# Nanobody variants against 5-carboxymethyl-2-hydroxymuconate isomerase

An arginine, long and charged among mostly small neighbours, stood out on an alanine-rich helical surface of 5-carboxymethyl-2-hydroxymuconate isomerase from Alcaligenaceae. That surface and its adjoining loops were the site for a ranked series of nanobody (VHH) variants.

Target sequence: MPVIKAFVSSPLLADAPLAALGAATERACVDLLGAQAAQVQMVVVAAHAVPRGCPVYLEVQFRRNERRGAEVVARFMDVMEGALDACFGAVPRIRCFSEDQDFLHARN

Starting nanobody: QLQLVESGGGLVQAGGSMRLSCAASRNIINAFMGWHRQAPGKQRELVAKIYGTRASYADSVKGRFTISRDNTKNTVYLQMNSLKVEDTAVYYCAAYSISELATYWGQGTQVTVSS

Backbone model:
């Protein structure tokens, strides 16, 4: 159940192929994180970065498990960096948060 | 795996035109394709990108450069018109493949614009 939030400076959203980005994100979650496709949610949020902020910021949250060790997460970040750069034309800032099951409560 | 080979670079006078080609070793229909350039002493910068029929351009080249693709030939083009000395750079073709979750780069082709 990866939750993916992309905060993107509004000018970069114009003409961005968001459906293709969503497809790449889903495949990365399935192939690298072992997620079920139906449980991958990506949200793209128009944002206003403070003057020197990175125009693309990616925040990812998922449950920790043995498949999702440091090497896998690093590869996932490499893949997502490429997808976001291709989609928006800017190298993103990426933060991944691997959560213990006991600290993540979910409905639906 | 996916290989990209640029061609078409060379020497051209300011105000002239040149077309770059990027031949892919296989199907590029599900790839983000782009052209980047790197001038001496500068960082590599995006020039143009295309996915499907959607293209976008760096402000410095809008109205002068056109990116296009021919999926039957697995080839991406960059038509460069009204060339300026500041367009002098090594031009690189890049592809982000959705199916392979990977970015691929060509070797680059030199474009030199003389005044």
């Amino acid at each position: 159940m990866p939750v993916i939030k992309a905060f993107v400076s509004s000018p970069l959203l114009a003409d961005a192929p968001l459906a293709a980005l969503g497809a790449a994100t889903e495949r990365a979650c399935v192939d690298l994180l072992g997620a079920q496709a139906a449980q991958v949610q990506m949200v793209v949020v128009a944002a206003h970065a403070v003057p020197r902020g990175c125009p693309v910021y990616l925040e990812v949250q998922f449950r920790r498990n043995e498949r999702r060790g440091a090497e896998v997460v690093a590869r996932f970040m490499d893949v997502m960096e490429g997808a976001l750069d291709a989609c928006f034309g800017a190298v993103p800032r990426i933060r991944c948060f691997s959560e213990d099951q006991d600290f993540l409560h979910a409905r639906n | 795996q996916l290989q990209l080979v640029e061609s078409g670079g060379g020497l051209v006078q300011a105000g002239g035109s040149m077309r770059l080609s990027c031949a892919a070793s296989r199907n590029i229909i599900n790839a983000f394709m782009g052209w980047h350039r790197q001038a001496p002493g500068k960082q590599r910068e995006l020039v143009a990108k295309i996915y499907g029929t959607r293209a976008s351009y760096a402000d410095s080249v809008k109205g002068r450069f056109t990116i296009s693709r021919d999926n039957t030939k697995n080839t991406v083009y960059l038509q460069m018109n009204s060339l300026k000395v500041e367009d002098t750079a090594v031009y690189y073709c890049a592809a982000y493949s959705i199916s392979e979750l990977a970015t691929y780069w060509g070797q680059g082709t030199q474009v030199t614009v003389s005044s």

The structures and outcomes were all computed rather than measured, with each effect inferred by comparing how favorable the predicted interfaces looked. Residues are numbered sequentially along each chain, without an antibody numbering scheme. In each round the edits were made to the best nanobody so far, called the reference, and judged against it.

Round 1. S99->D, in CDR3, made the modelled interaction much stronger. The serine had only grazed the target's R27, whereas the aspartate formed a salt bridge with it, along with a backbone hydrogen bond. A carboxylate is a natural partner for an exposed arginine, and that pairing probably accounted for the gain. The edit was carried forward.

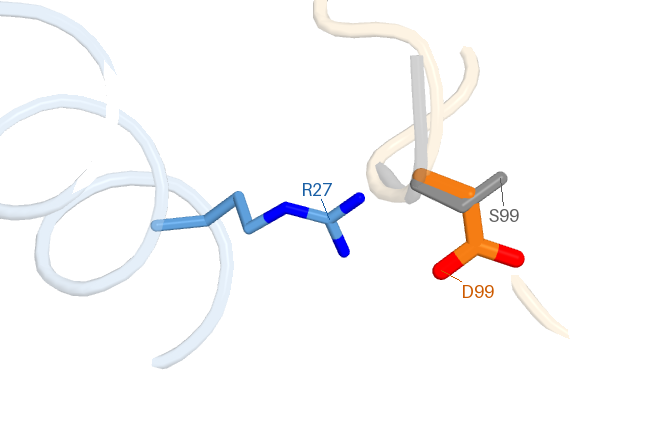
S99->D beside target R27, with the old side chain in gray, the new one in orange and the target in blue. The close-ups each come from a single predicted structure, whose polar contacts are dashed; the discussion ignores those that don't recur across predictions.

Round 2. With I98->D, also in CDR3, the modelled interaction became much weaker. The isoleucine had rested on target A20 and A24, and the variant could not be placed reliably on the target. Alanine methyl groups offer a charge nothing in exchange for the water it must shed, which may have been the difficulty. I98 stayed.

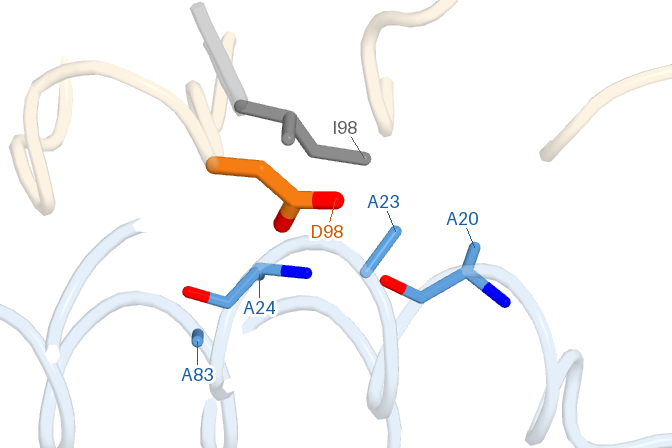
I98->D laid onto the earlier design's pose, with target A20, A23, A24 and A83.

Round 3. Y96->F strengthened the modelled interaction and entered the reference. This CDR3 tyrosine had lain against target G82, A83 and A86 while hydrogen bonding to the backbone of V79. Phenylalanine kept that packing and replaced the bond with a nonpolar contact to V79. The ring seemed to be what suited this flat stretch of helix, and the hydroxyl perhaps cost more to bury than its bond returned.

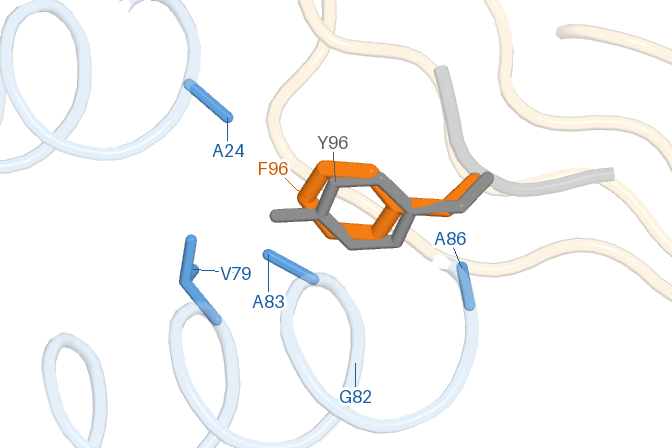
Y96->F with target A24, V79, G82, A83 and A86.

Round 4. F96->P left the modelled interaction far weaker, so the phenylalanine was retained. Its ring had covered target V79, G82, A83 and A86, but with proline no dependable pose emerged. Proline has little reach and restricts the backbone, so lost packing, a distorted CDR3 or both could have been responsible.

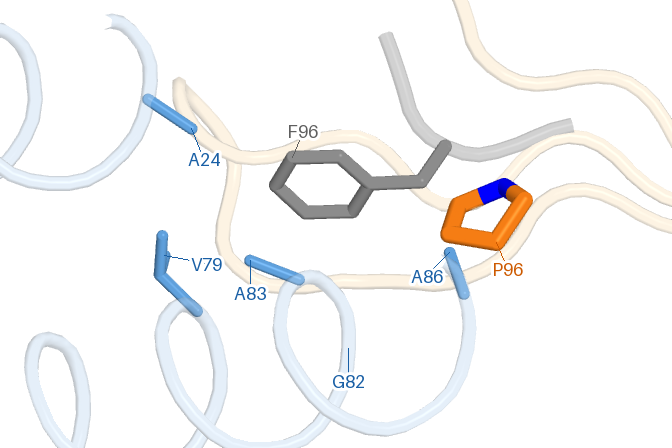
F96->P superimposed on the earlier design's pose, near target V79, G82, A83 and A86.

Round 5. L101->W, further along CDR3, sharply weakened the modelled interaction and was dropped. Leucine had fitted against target R27, A28 and V79, spanning two helices, while the placement of the tryptophan variant was uncertain. The likeliest reading was that the space accepted a medium aliphatic side chain but had no room for a rigid indole.

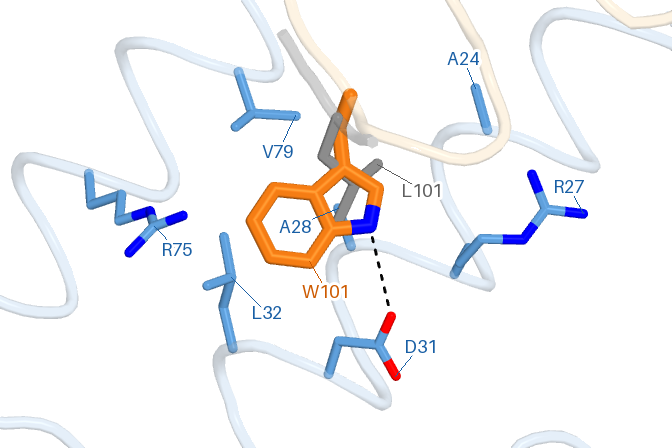
L101->W among target residues including R27, A28, D31 and V79.

Round 6. After I98->L the modelled interaction was much weaker, and the reference stood. The isoleucine's packing on target A24 disappeared, and the leucine instead made a backbone hydrogen bond to target R27. The two side chains are isomers, so the result pointed to shape: branching close to the backbone may have let isoleucine meet the helix where leucine could not.

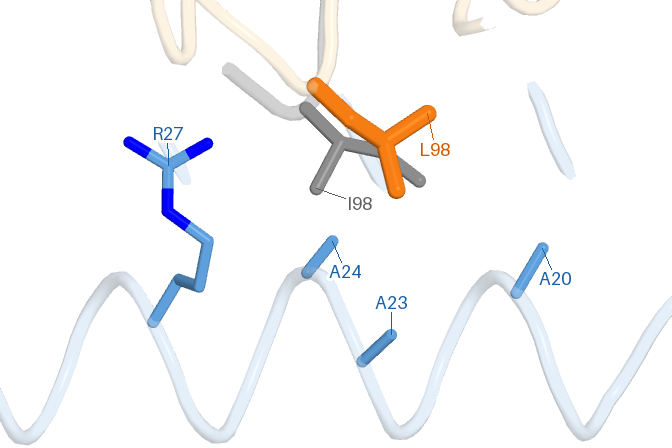
I98->L facing target A20, A23, A24 and R27.

Round 7. Y51->F + R54->I, both in CDR2, gave a stronger modelled interaction, and the pair was kept. F51 sat on target P17 and A20 just as the tyrosine had. R54 had touched target P17 and hydrogen bonded to the backbone of A16, whereas I54 lost that bond and packed against D15 and P17. The binder's I98 also picked up target A23. Less polar side chains plausibly suited the surface around the proline, although neither edit could be credited separately.

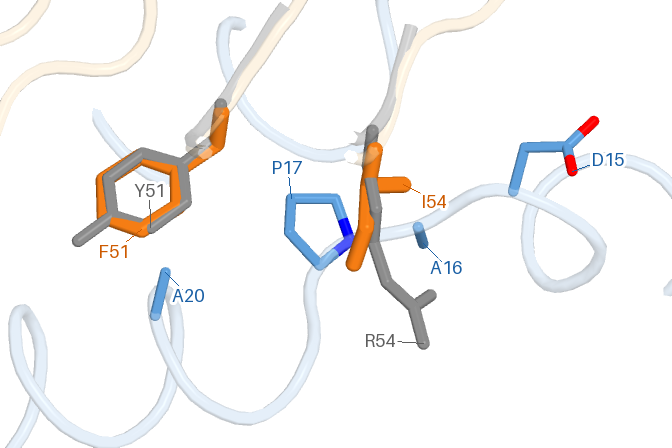
Y51->F + R54->I with target D15, A16, P17 and A20.

Round 8. I98->G weakened the modelled interaction and was set aside. Isoleucine by now covered target A20, A23 and A24, while glycine managed only a glancing contact with R27. Removing the side chain presumably left the alanine patch uncovered, and may also have loosened the loop.

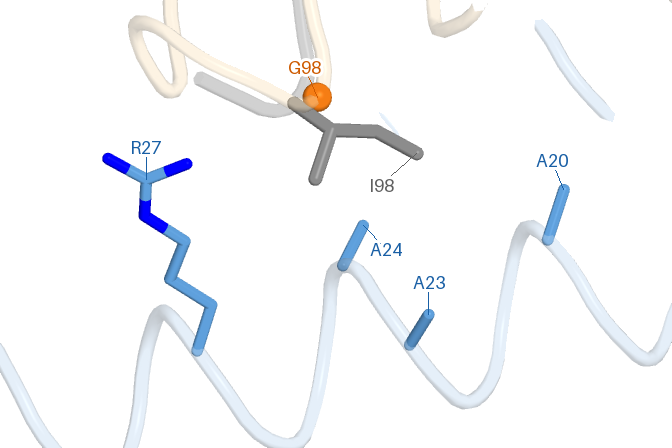
I98->G opposite target A20, A23, A24 and R27.

Round 9. F96->M + D99->W produced a far weaker modelled interaction, and neither edit was kept. In the reference, F96 lay on target V79, G82 and A83, and D99 held R27 through its salt bridge and backbone hydrogen bond. The variant had no trustworthy pose. It had given up a flat ring and a complementary charge together, so the loss could not be divided between them.

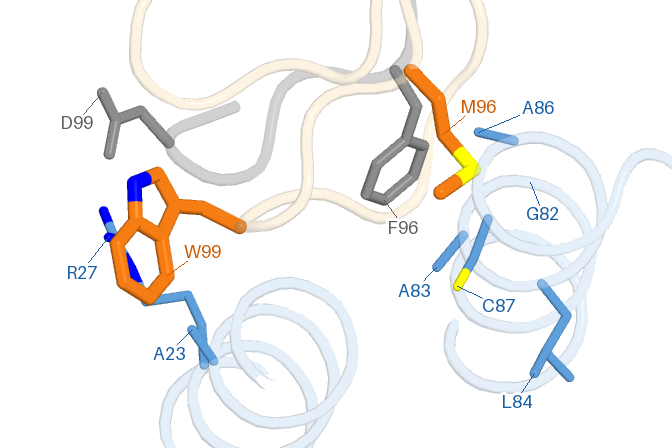
F96->M + D99->W laid onto the earlier design's pose, with target residues including R27, G82, A83 and A86.

Round 10. K49->Y, in CDR2, made the modelled interaction much weaker. Lysine had packed against target C87 and F88 and hydrogen bonded to the C87 backbone. Tyrosine lost those contacts and lay on target A86, while the binder's L46 came against target G89. An ammonium group suits the free carbonyls at the end of a helix, which may have been the lysine's advantage. K49 remained.

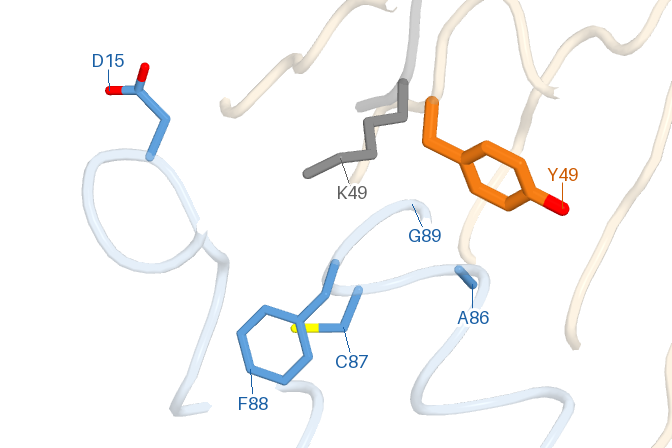
K49->Y near target D15, A86, C87, F88 and G89.

Round 11. Under K49->F the modelled interaction again weakened greatly, leaving the reference unchanged. The ring touched target P17 and C87, but the lysine's backbone bond and its contact with F88 were gone. Binder L46 again reached target G89, and binder I54 lost target D15. Taken together, the two aromatic variants suggested that ring packing could not replace the lysine's polar contact.

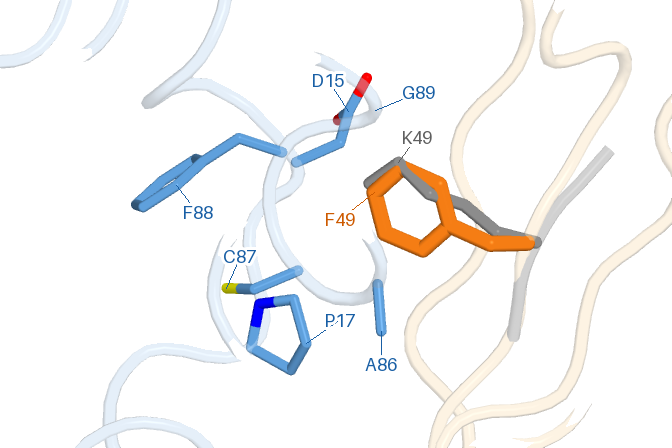
K49->F with target residues including D15, P17, C87, F88 and G89.

Round 12. I98->E resulted in a much weaker modelled interaction and was not carried forward. Glutamate still touched target A23 and A24, but it exchanged A20 for packing on R27, with no salt bridge to that arginine. As with aspartate, holding a carboxylate over alanines was probably costly, which would also explain why both acids were a larger setback than glycine.

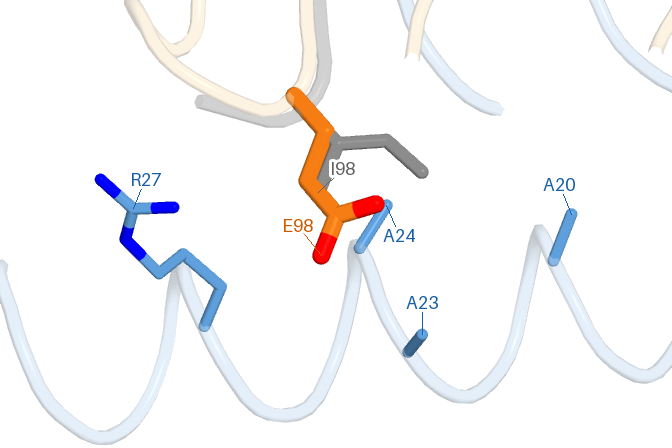
I98->E alongside target A20, A23, A24 and R27.

Round 13. F32->Y, in CDR1, greatly weakened the modelled interaction, and F32 stayed. Tyrosine preserved the packing on target P17, A20, A86 and C87 and added hydrogen bonds to the backbone of P17 and L21, while binder I98 lost target A23. These contacts alone did not explain so large a drop. Possibly the hydroxyl was expensive to bury or nudged the nanobody out of its seat.

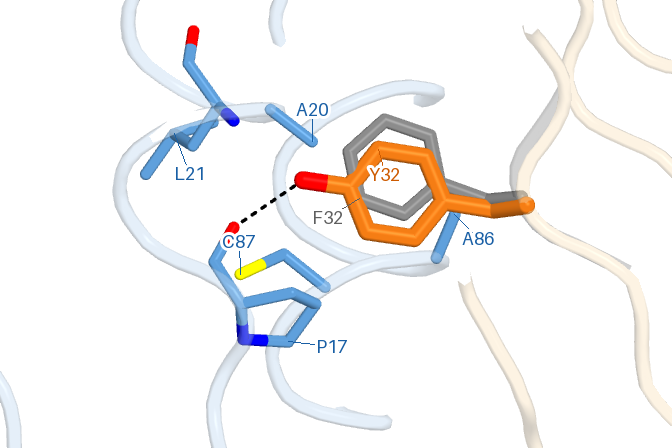
F32->Y surrounded by target P17, A20, L21, A86 and C87.

Round 14. With F51->W + I54->E the modelled interaction got weaker, and both edits were discarded. Tryptophan met the same target residues as phenylalanine, P17 and A20. Glutamate made no lasting contact where isoleucine had packed on target D15 and P17. Repulsion from D15 was a reasonable suspect, but the larger ring could have contributed too.

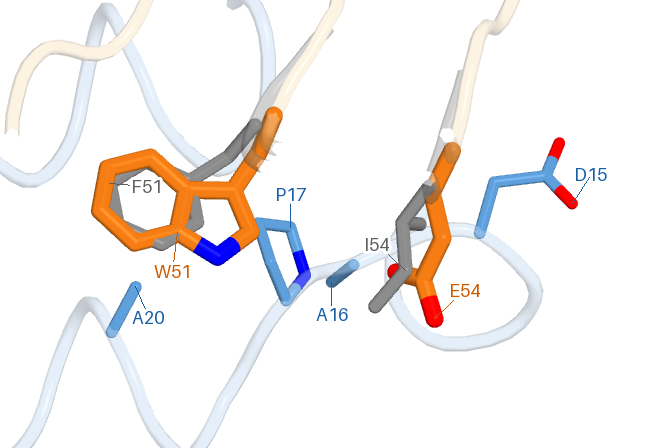
F51->W + I54->E beside target D15, A16, P17 and A20.

Round 15. E100->W left the modelled interaction about the same, so the reference kept its glutamate. That CDR3 residue had no persistent contact with the target, and tryptophan only brushed target R75. The position apparently lay outside the working interface, where a large change in size and charge mattered little.

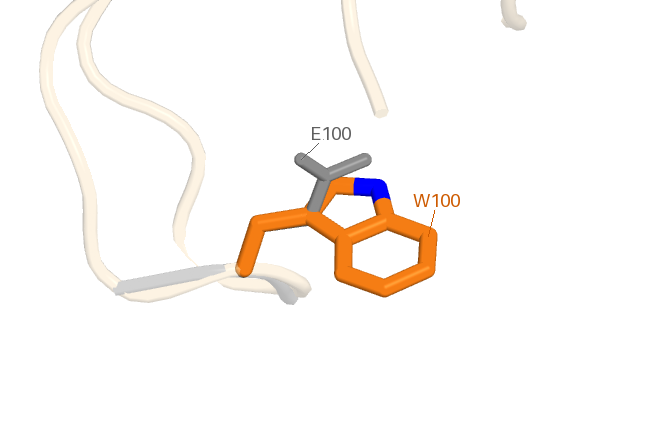
E100->W, with no target residue close enough to be drawn.

Round 16. S56->M + D99->W made the modelled interaction far weaker and was rejected. In CDR2, serine had rested on target D15, whereas methionine merely skimmed L12 and A14. W99 kept a backbone hydrogen bond to target R27 and packed against it, and binder I98 gained a backbone bond to the same arginine, but the salt bridge was lost. Given round 1, that loss was the likelier cause, although D99->W was never tested alone.

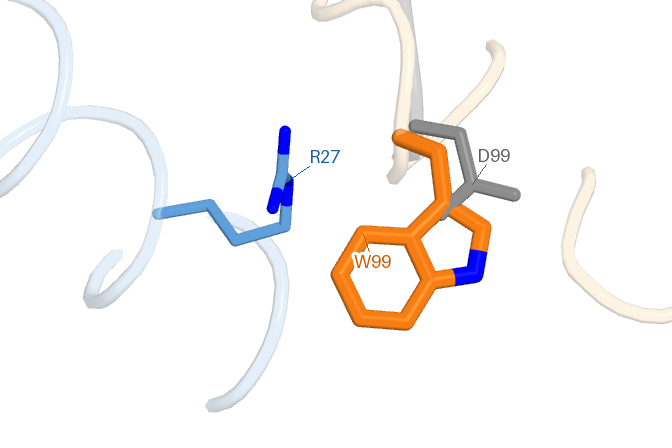
D99->W next to target R27.

Round 17. S56->G + A102->S brought no appreciable change in the modelled interaction, and the reference held. Glycine retained only a trace of the serine's contact with target D15, and position 102 in CDR3 made no stable contact before or after. Binder K49 gained a hydrogen bond to the backbone of target D15 and lost its packing on F88. These shifts were either minor or offset one another.

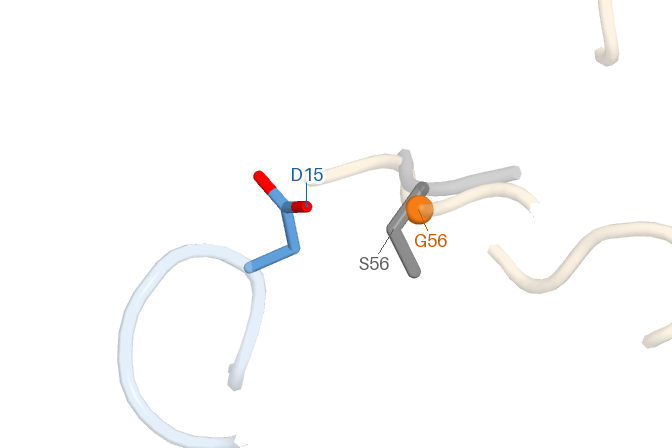
S56->G next to target D15.

The best design overall was the reference established in round 7, carrying Y51->F + R54->I + Y96->F + S99->D. Its modelled interaction was much stronger than that of the starting nanobody, and its interface was predicted with confidence.

Final nanobody: QLQLVESGGGLVQAGGSMRLSCAASRNIINAFMGWHRQAPGKQRELVAKIFGTIASYADSVKGRFTISRDNTKNTVYLQMNSLKVEDTAVYYCAAFSIDELATYWGQGTQVTVSS

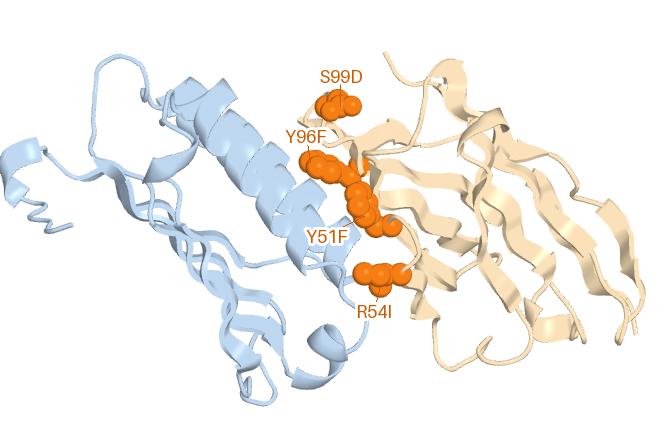
The whole final complex, with the target in pale blue, the binder in pale orange and the side chains that differ from the start as orange spheres.

On this target, the predictions favored closely fitted nonpolar side chains held between two polar anchors. The anchors were an aspartate at binder position 99, paired with target R27, and a lysine at 49, bonded to the backbone of target C87. Phenylalanine was preferred to tyrosine at binder position 32, over target P17, A20, A86 and C87, and at 96, over target V79, G82 and A83. Binder position 98 called for isoleucine on the target's A20, A23 and A24, with even leucine a poor substitute, and leucine at 101 suited the space by target R27, A28, D31 and V79. Around target P17, the binder's F51 and I54 were favored as a pair, while its positions 56, 100 and 102 tolerated some change. The predictions argued against acids or glycine at 98, aromatic rings at 49, proline at 96 and tryptophan at 101, and probably against giving up the charge at 99. On this largely nonpolar surface, an extra hydrogen bond was by itself no sign of a stronger predicted interaction.